Engineer: The target is an alphaproteobacterial protein containing a methylated-DNA-[protein]-cysteine S-methyltransferase DNA binding domain: MPAGSPFFARIKRDVLAIMASVPPGRLVTFRDIGAHLDVVPRHPAYILATLDPIEAGQVPWHRAVNEAGQLDRPKTDDTGASQRALLEAEGHLIAPDGRILDLAQRLVEVASLPHGIPVQRRPADAPKAPARKRKPAAR

The starting binder is a nanobody, numbered sequentially: EVQLVESGGGLVQPGRSLTLSCAASGFNFEDEGMGWYRQAPGKQRELVAAIMDEEALYADSVKGRFTISRDNAKNSIYLQMNSLRPEDTALYYCAAWKASTISTYWGQGTQVTVSS

The predicted pose of the binder on its target:
């Protein structure tokens, strides 16, 4: 188990179960996954970004997006199929700058999906996630 | 333009220590997660250690032996590797990802070889 951050070890299974329940053509947000699991949205995003190729082939990781529906265009992320390409294959309408144009029509609530994970409460003995991240510094 | 430059790899004997460094260039990455992956010959790339905010995460195989740290003033992360074993032999990659997406940026990798 990873030292110093039990939330990552605990929540990864649940994040993957949630993603497996998202049907083609639908999307969930990192914020909604985080709210369901009682973690901040960057934690599910981080878990999905760190999947190895075998894990990535087993779940539809591409169906999770930020609140704006804005896809990133990383210069080094071309190990097969981009998130954009996978979403376009499922019928999503995406602008040239990576914005999902039909986002509101595609979103589903995590709680409505058949993953079987109940809304989470903070365990009494678990370390807390940071309540607030550091302020960004433009330096 | 995000660039990640690793250094500190080398050949070491079992039981010895090594420190890897990764310098990141680009702006607005203080909220980003950063970490170390490794890939041994014939194996899949695996997460070794990661740091986001003040939280560190380690693979079970390195827990207690490796320590990740971050110096925001230098836009750098470090991996202190103690009690090295032959199975730690791998190409070690620095990685960063943006907090608002699932995109990952990669360094070129630095080789660590643990051999008697």

How does it sit?

Analyst: Its CDR2 lies against target R42 and Y46, while CDR3 meets target D72 and sets I102 among mostly hydrophobic residues. All structures and outcomes here are computed, with no experimental confirmation.

Engineer: The first design has E54D in CDR2 and T104N in CDR3. E54 has no steady contact; T104 grazes target A49, T76 and D77. Is binding a gain, a loss or neutral?

Analyst: A predicted loss, so the start remains the parent, our best design so far. The variant has no reliable placement to explain why.

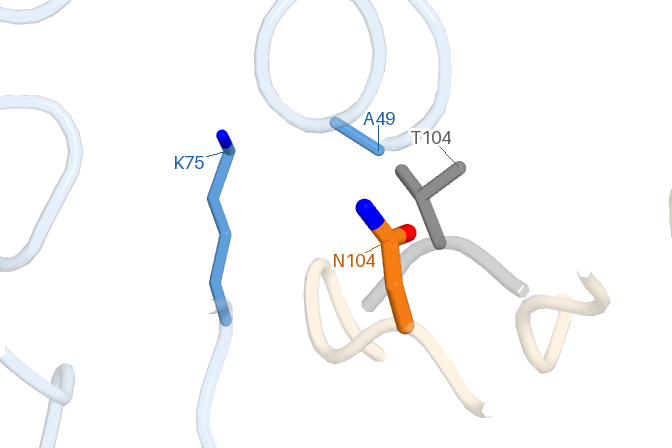
T104N near target A49 and K75, with the old side chain gray, the new orange and target residues blue. Here and below, any dashes link polar atoms that lie close in one sampled model; only those that persist from model to model count as bonds in the text.

Engineer: In CDR3, A99 brushes target R42 and A45, and T104 has its light contacts. What is the expected outcome of A99W with T104V?

Analyst: Probably diminished binding. W99 rests against target P41, R42 and A45, but the binder shifts and its I102 loses target Q83. Accommodating tryptophan may be costly, though T104V could contribute.

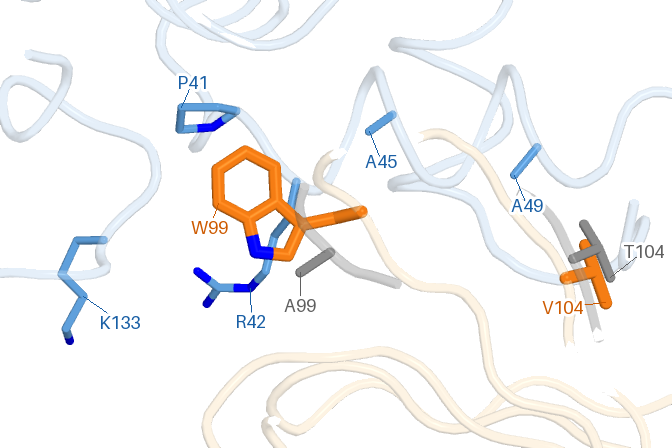
A99W and T104V near target P41, R42, A45 and A49.

Engineer: CDR2's E55 skims target S5, and CDR3's T101 meets target D72. Is E55V with T101K better, worse or the same?

Analyst: Far worse in the prediction, with no dependable pose. Lysine might seem suited to an aspartate, but no contacts are available to explain the result.

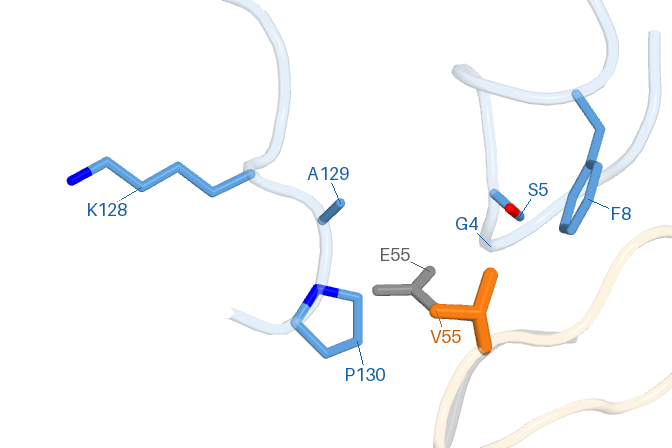
E55V laid onto the parent's pose, near target G4, S5 and F8.

Engineer: Beside T101, I102 nestles among target F30, A45, A49, W61 and Q83. Tighter or looser after T101Q and I102L?

Analyst: Predicted looser, and the placement is uncertain. Leucine keeps the hydrophobicity, so its different branching or glutamine's length may be responsible.

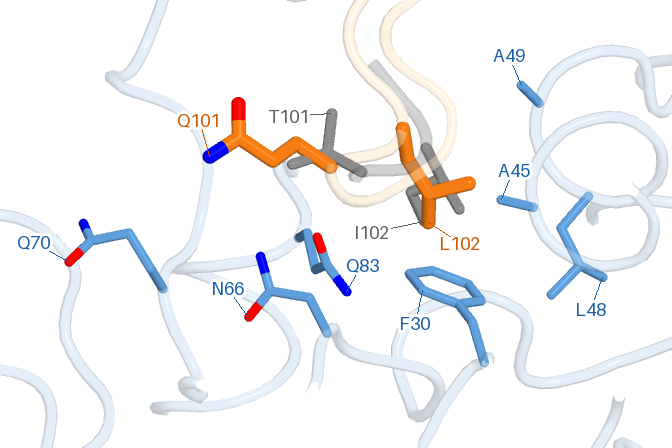
I102L and T101Q near target F30, A45, A49 and Q83.

Engineer: CDR2's D53 forms a salt bridge with target R42, and S100 in CDR3 has a backbone hydrogen bond to target N66. Does D53F with S100N bind less well?

Analyst: Yes, far less well by prediction, without a settled pose. Phenylalanine cannot keep the salt bridge, a plausible cost, though S100N may also matter.

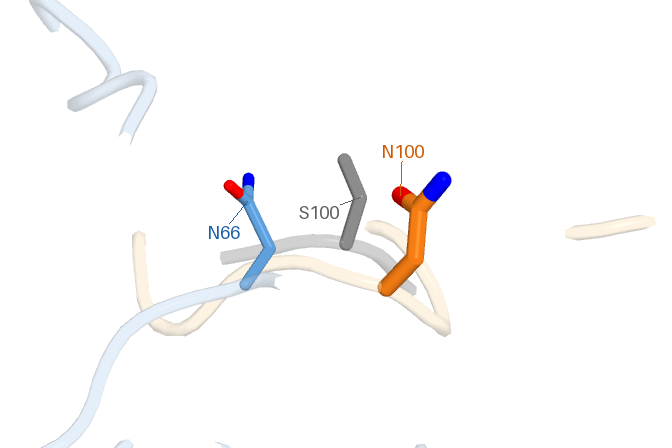
S100N laid onto the parent's pose, beside target N66.

Engineer: CDR2's A50 lies against target Y46, and T101 against target D72. Would you expect A50W with T101Y to destabilise the complex?

Analyst: Yes, severe destabilisation is predicted, and no clear pose emerges. One or both sites may lack room for an aromatic ring.

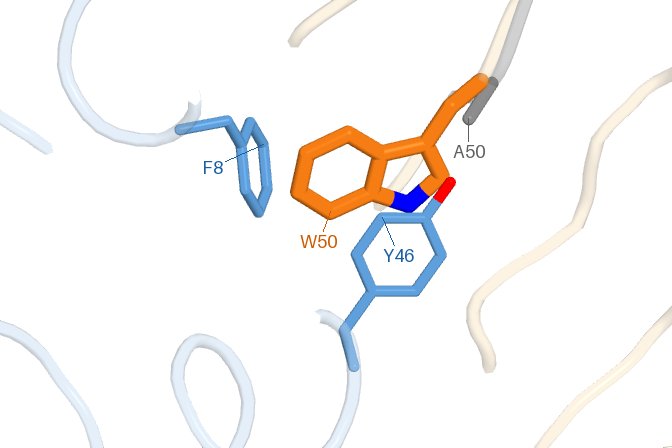
A50W laid onto the parent's pose, near target F8 and Y46.

Engineer: In CDR2, A56 grazes target A3, G4 and S5, and L57 grazes target A3 and Y46. Label A56T with L57D as gain, loss or neutral.

Analyst: A large predicted gain, making this the parent. D57 sits against target F8 and Y46 and hydrogen-bonds to that tyrosine, while binder D53 gains packing against target R42. T56 touches only lightly. A carboxylate can accept a hydrogen bond where leucine's side chain cannot, which may explain the gain, though neither substitution is isolated.

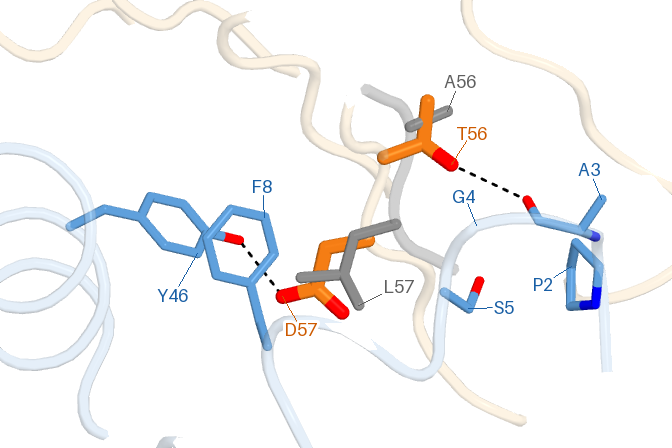
L57D and A56T near target S5, F8 and Y46.

Engineer: A99 lightly touches target R42 and A45, and S100 bonds to target N66. What should we expect from A99V with S100V?

Analyst: Diminished binding is expected. V99 meets target R42 and V100 keeps the backbone bond, but binder D53 loses its packing on that arginine. Valine may disturb how the arginine sits between the loops.

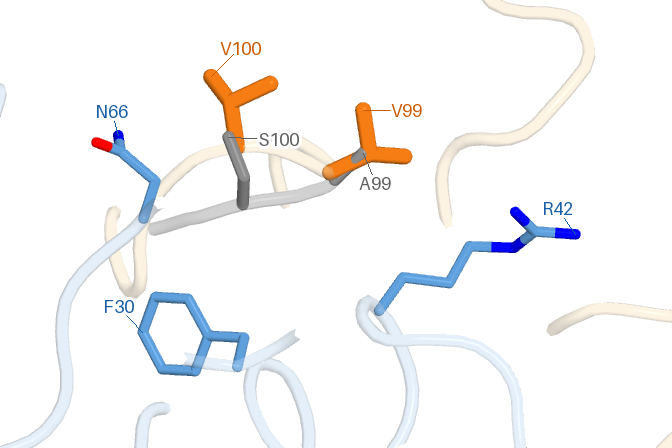
S100V and A99V near target F30, R42 and N66.

Engineer: E55 now rests on target F7 and F8, and I102 occupies the patch around target F30 and W61. How does E55Y with I102D compare with the parent?

Analyst: It is predicted to be far worse, with no trustworthy placement. Burying a charge in that patch is probably costly, whatever tyrosine contributes.

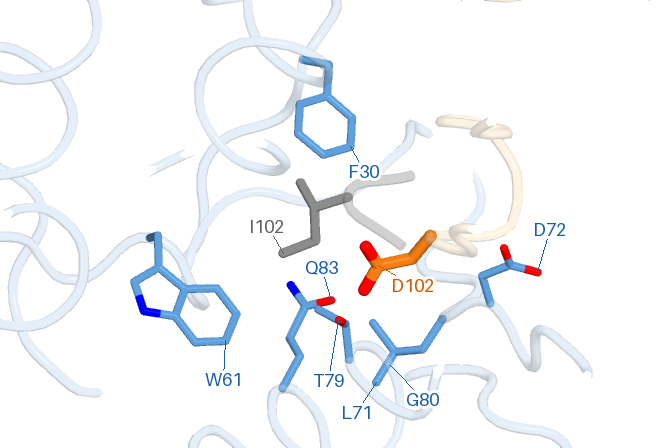
I102D laid onto the parent's pose, near target F30, W61 and Q83.

Engineer: CDR2's M52 contacts target F8, R42, H43 and Y46, and T101 contacts target D72. Tighter or looser after M52V and T101S?

Analyst: Tighter, as modelled, and both carry forward. V52 keeps those partners and adds a backbone hydrogen bond to target H43, while S101 hydrogen-bonds to target D72. These may outweigh two losses: D53's bond to target H43 and I102's contact with target A45.

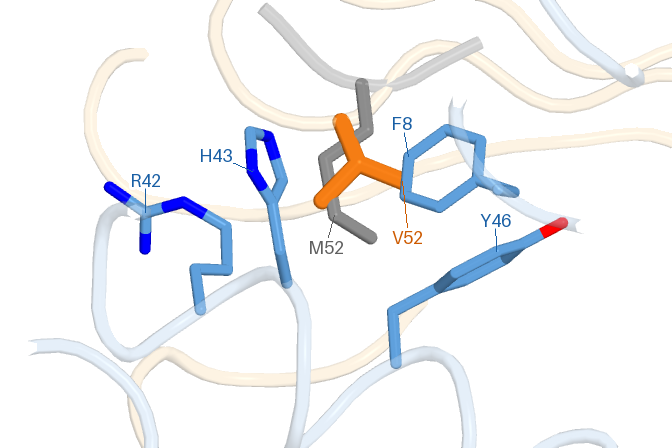
M52V among target F8, R42, H43 and Y46.

Engineer: CDR1's E32 just reaches target R42, and E55 lies on target F7 and F8. Does E32L with E55L bind less well than the parent?

Analyst: Yes, predicted binding is far weaker. With the pose unresolved, contacts cannot say which lost glutamate matters.

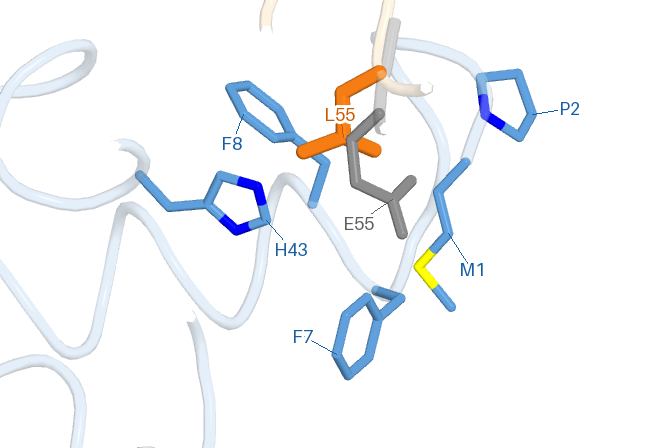
E55L near target F7, F8 and H43.

Engineer: E32 still brushes target R42, and S100 has its backbone bond to target N66. Would E32L with S100L destabilise the complex?

Analyst: No, it is predicted to be stabilised, and this becomes the parent. L100 keeps the bond and packs against target F30, P41 and N66, perhaps reaching surface that valine could not. L32 stays peripheral. Binder D53 regains its bond to target H43, though V52 loses its packing there. Since E32L is tolerated here, E55L is the likelier cause of the previous loss.

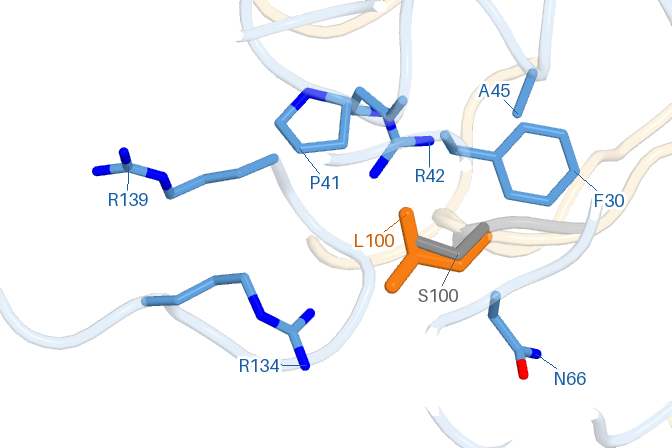
S100L near target F30, P41 and N66.

Engineer: CDR1's D31 makes a backbone hydrogen bond to target R42, and L100 has those new contacts. Is D31Y with L100N a gain, a loss or neutral?

Analyst: A large computed loss. The binder shifts, Y31 has no steady partner, N100 only skims target Q58, and hydrogen bonds to target D77 disappear. Losing leucine's nonpolar packing may be part of the cause.

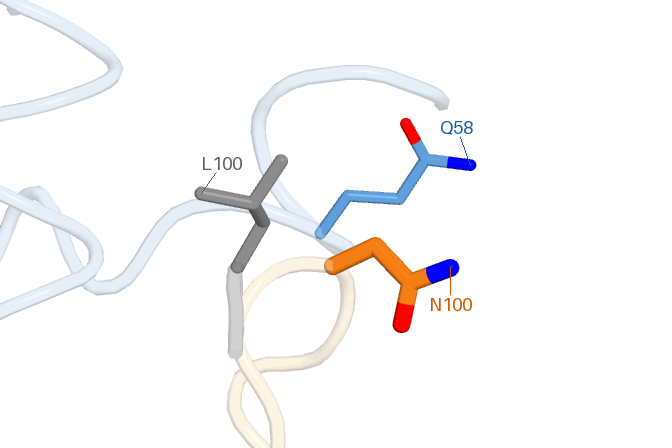
L100N near target Q58, with the parent laid onto the new pose.

Engineer: V52 touches target F8, R42 and Y46, and D57 hydrogen-bonds to that tyrosine. What is the expected outcome of V52P with D57R?

Analyst: Greatly diminished binding is expected, with no convincing pose. Proline may distort CDR2, and arginine replaces a short acceptor with a long, positive donor.

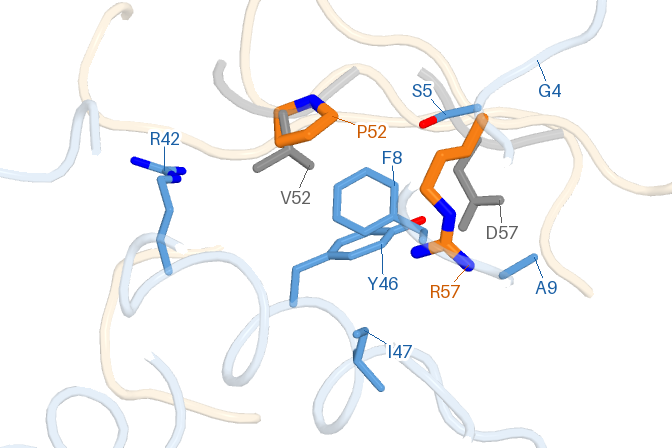
D57R and V52P laid onto the parent's pose, near target F8, R42 and Y46.

Engineer: V52 has those same contacts, and L100 covers target F30, P41 and N66. Is V52E with L100V better, worse or the same?

Analyst: Far worse by prediction, in a different pose. E52 finds no steady contact, and V100 retains only the backbone bond to target N66. Both changes plausibly sacrifice hydrophobic packing.

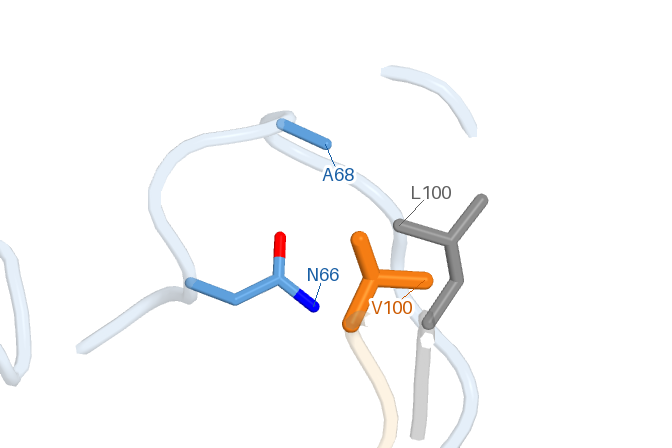
L100V near target N66 and A68, with the parent laid onto the new pose.

Engineer: A99 now leans on target R42, and I102 contacts target F30, L48, A49, W61, T79 and Q83. Tighter or looser after A99W and I102A?

Analyst: Much looser, as modelled. W99 still meets target R42, but A102 keeps only target A49. Alanine probably leaves the patch unfilled, although A99W also appears in an earlier losing design.

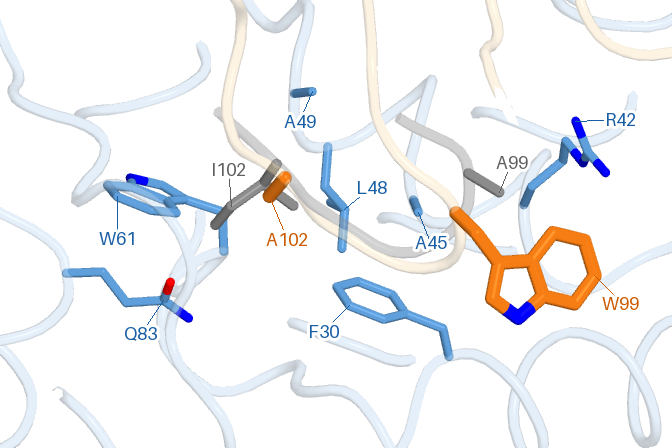
I102A and A99W near target F30, R42, A49 and W61.

Engineer: D57 hydrogen-bonds to target Y46, and S101 to target D72. Does D57F with S101F bind less well?

Analyst: Yes, it is predicted to bind far less well and cannot be placed reliably. Phenylalanine's side chain can make neither bond and may crowd both sites.

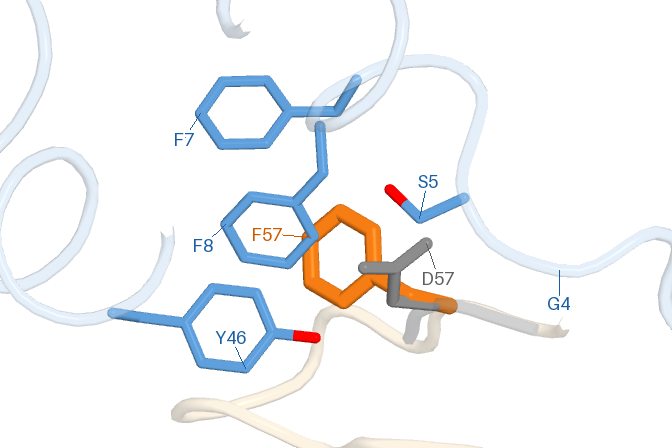
D57F laid onto the parent's pose, near target F7, F8 and Y46.

Engineer: Which design ranks best overall?

Analyst: The one carrying E32L, M52V, A56T, L57D, S100L and T101S, predicted to bind far better than the start, with a confidently modelled interface: EVQLVESGGGLVQPGRSLTLSCAASGFNFEDLGMGWYRQAPGKQRELVAAIVDEETDYADSVKGRFTISRDNAKNSIYLQMNSLRPEDTALYYCAAWKALSISTYWGQGTQVTVSS

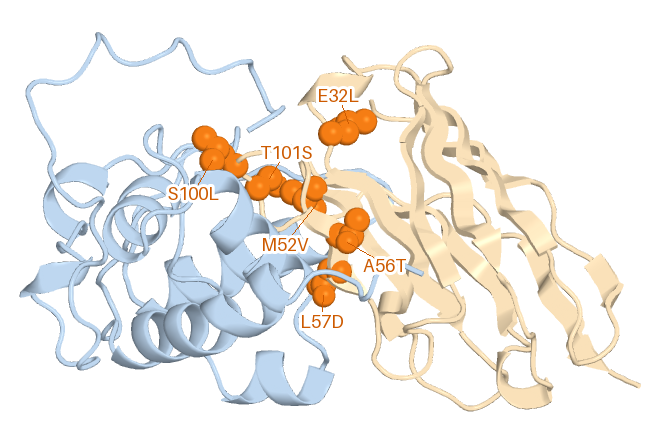
The final complex, with the target pale blue, the binder pale orange and side chains differing from the start as orange spheres.

Engineer: What does this target want from a binder?

Analyst: In CDR2, the predictions favor small A50 and compact, hydrophobic V52 against target Y46, with D57 hydrogen-bonding to it and T56 alongside. They also favor keeping D53 paired with target R42, and E55 beside target S5, F7 and F8.

In CDR3, they favor leucine at 100 to reach target F30 and P41, isoleucine at 102 to fill the patch around target W61, and a small hydroxyl side chain at 101 for target D72.

They disfavor added bulk at binder positions 50, 99 and 101, negative charge at 52 or 102, shorter side chains at 100 or 102, and replacing the acids at 53, 55 and 57. Because the substitutions come in pairs, each single-position preference remains an inference.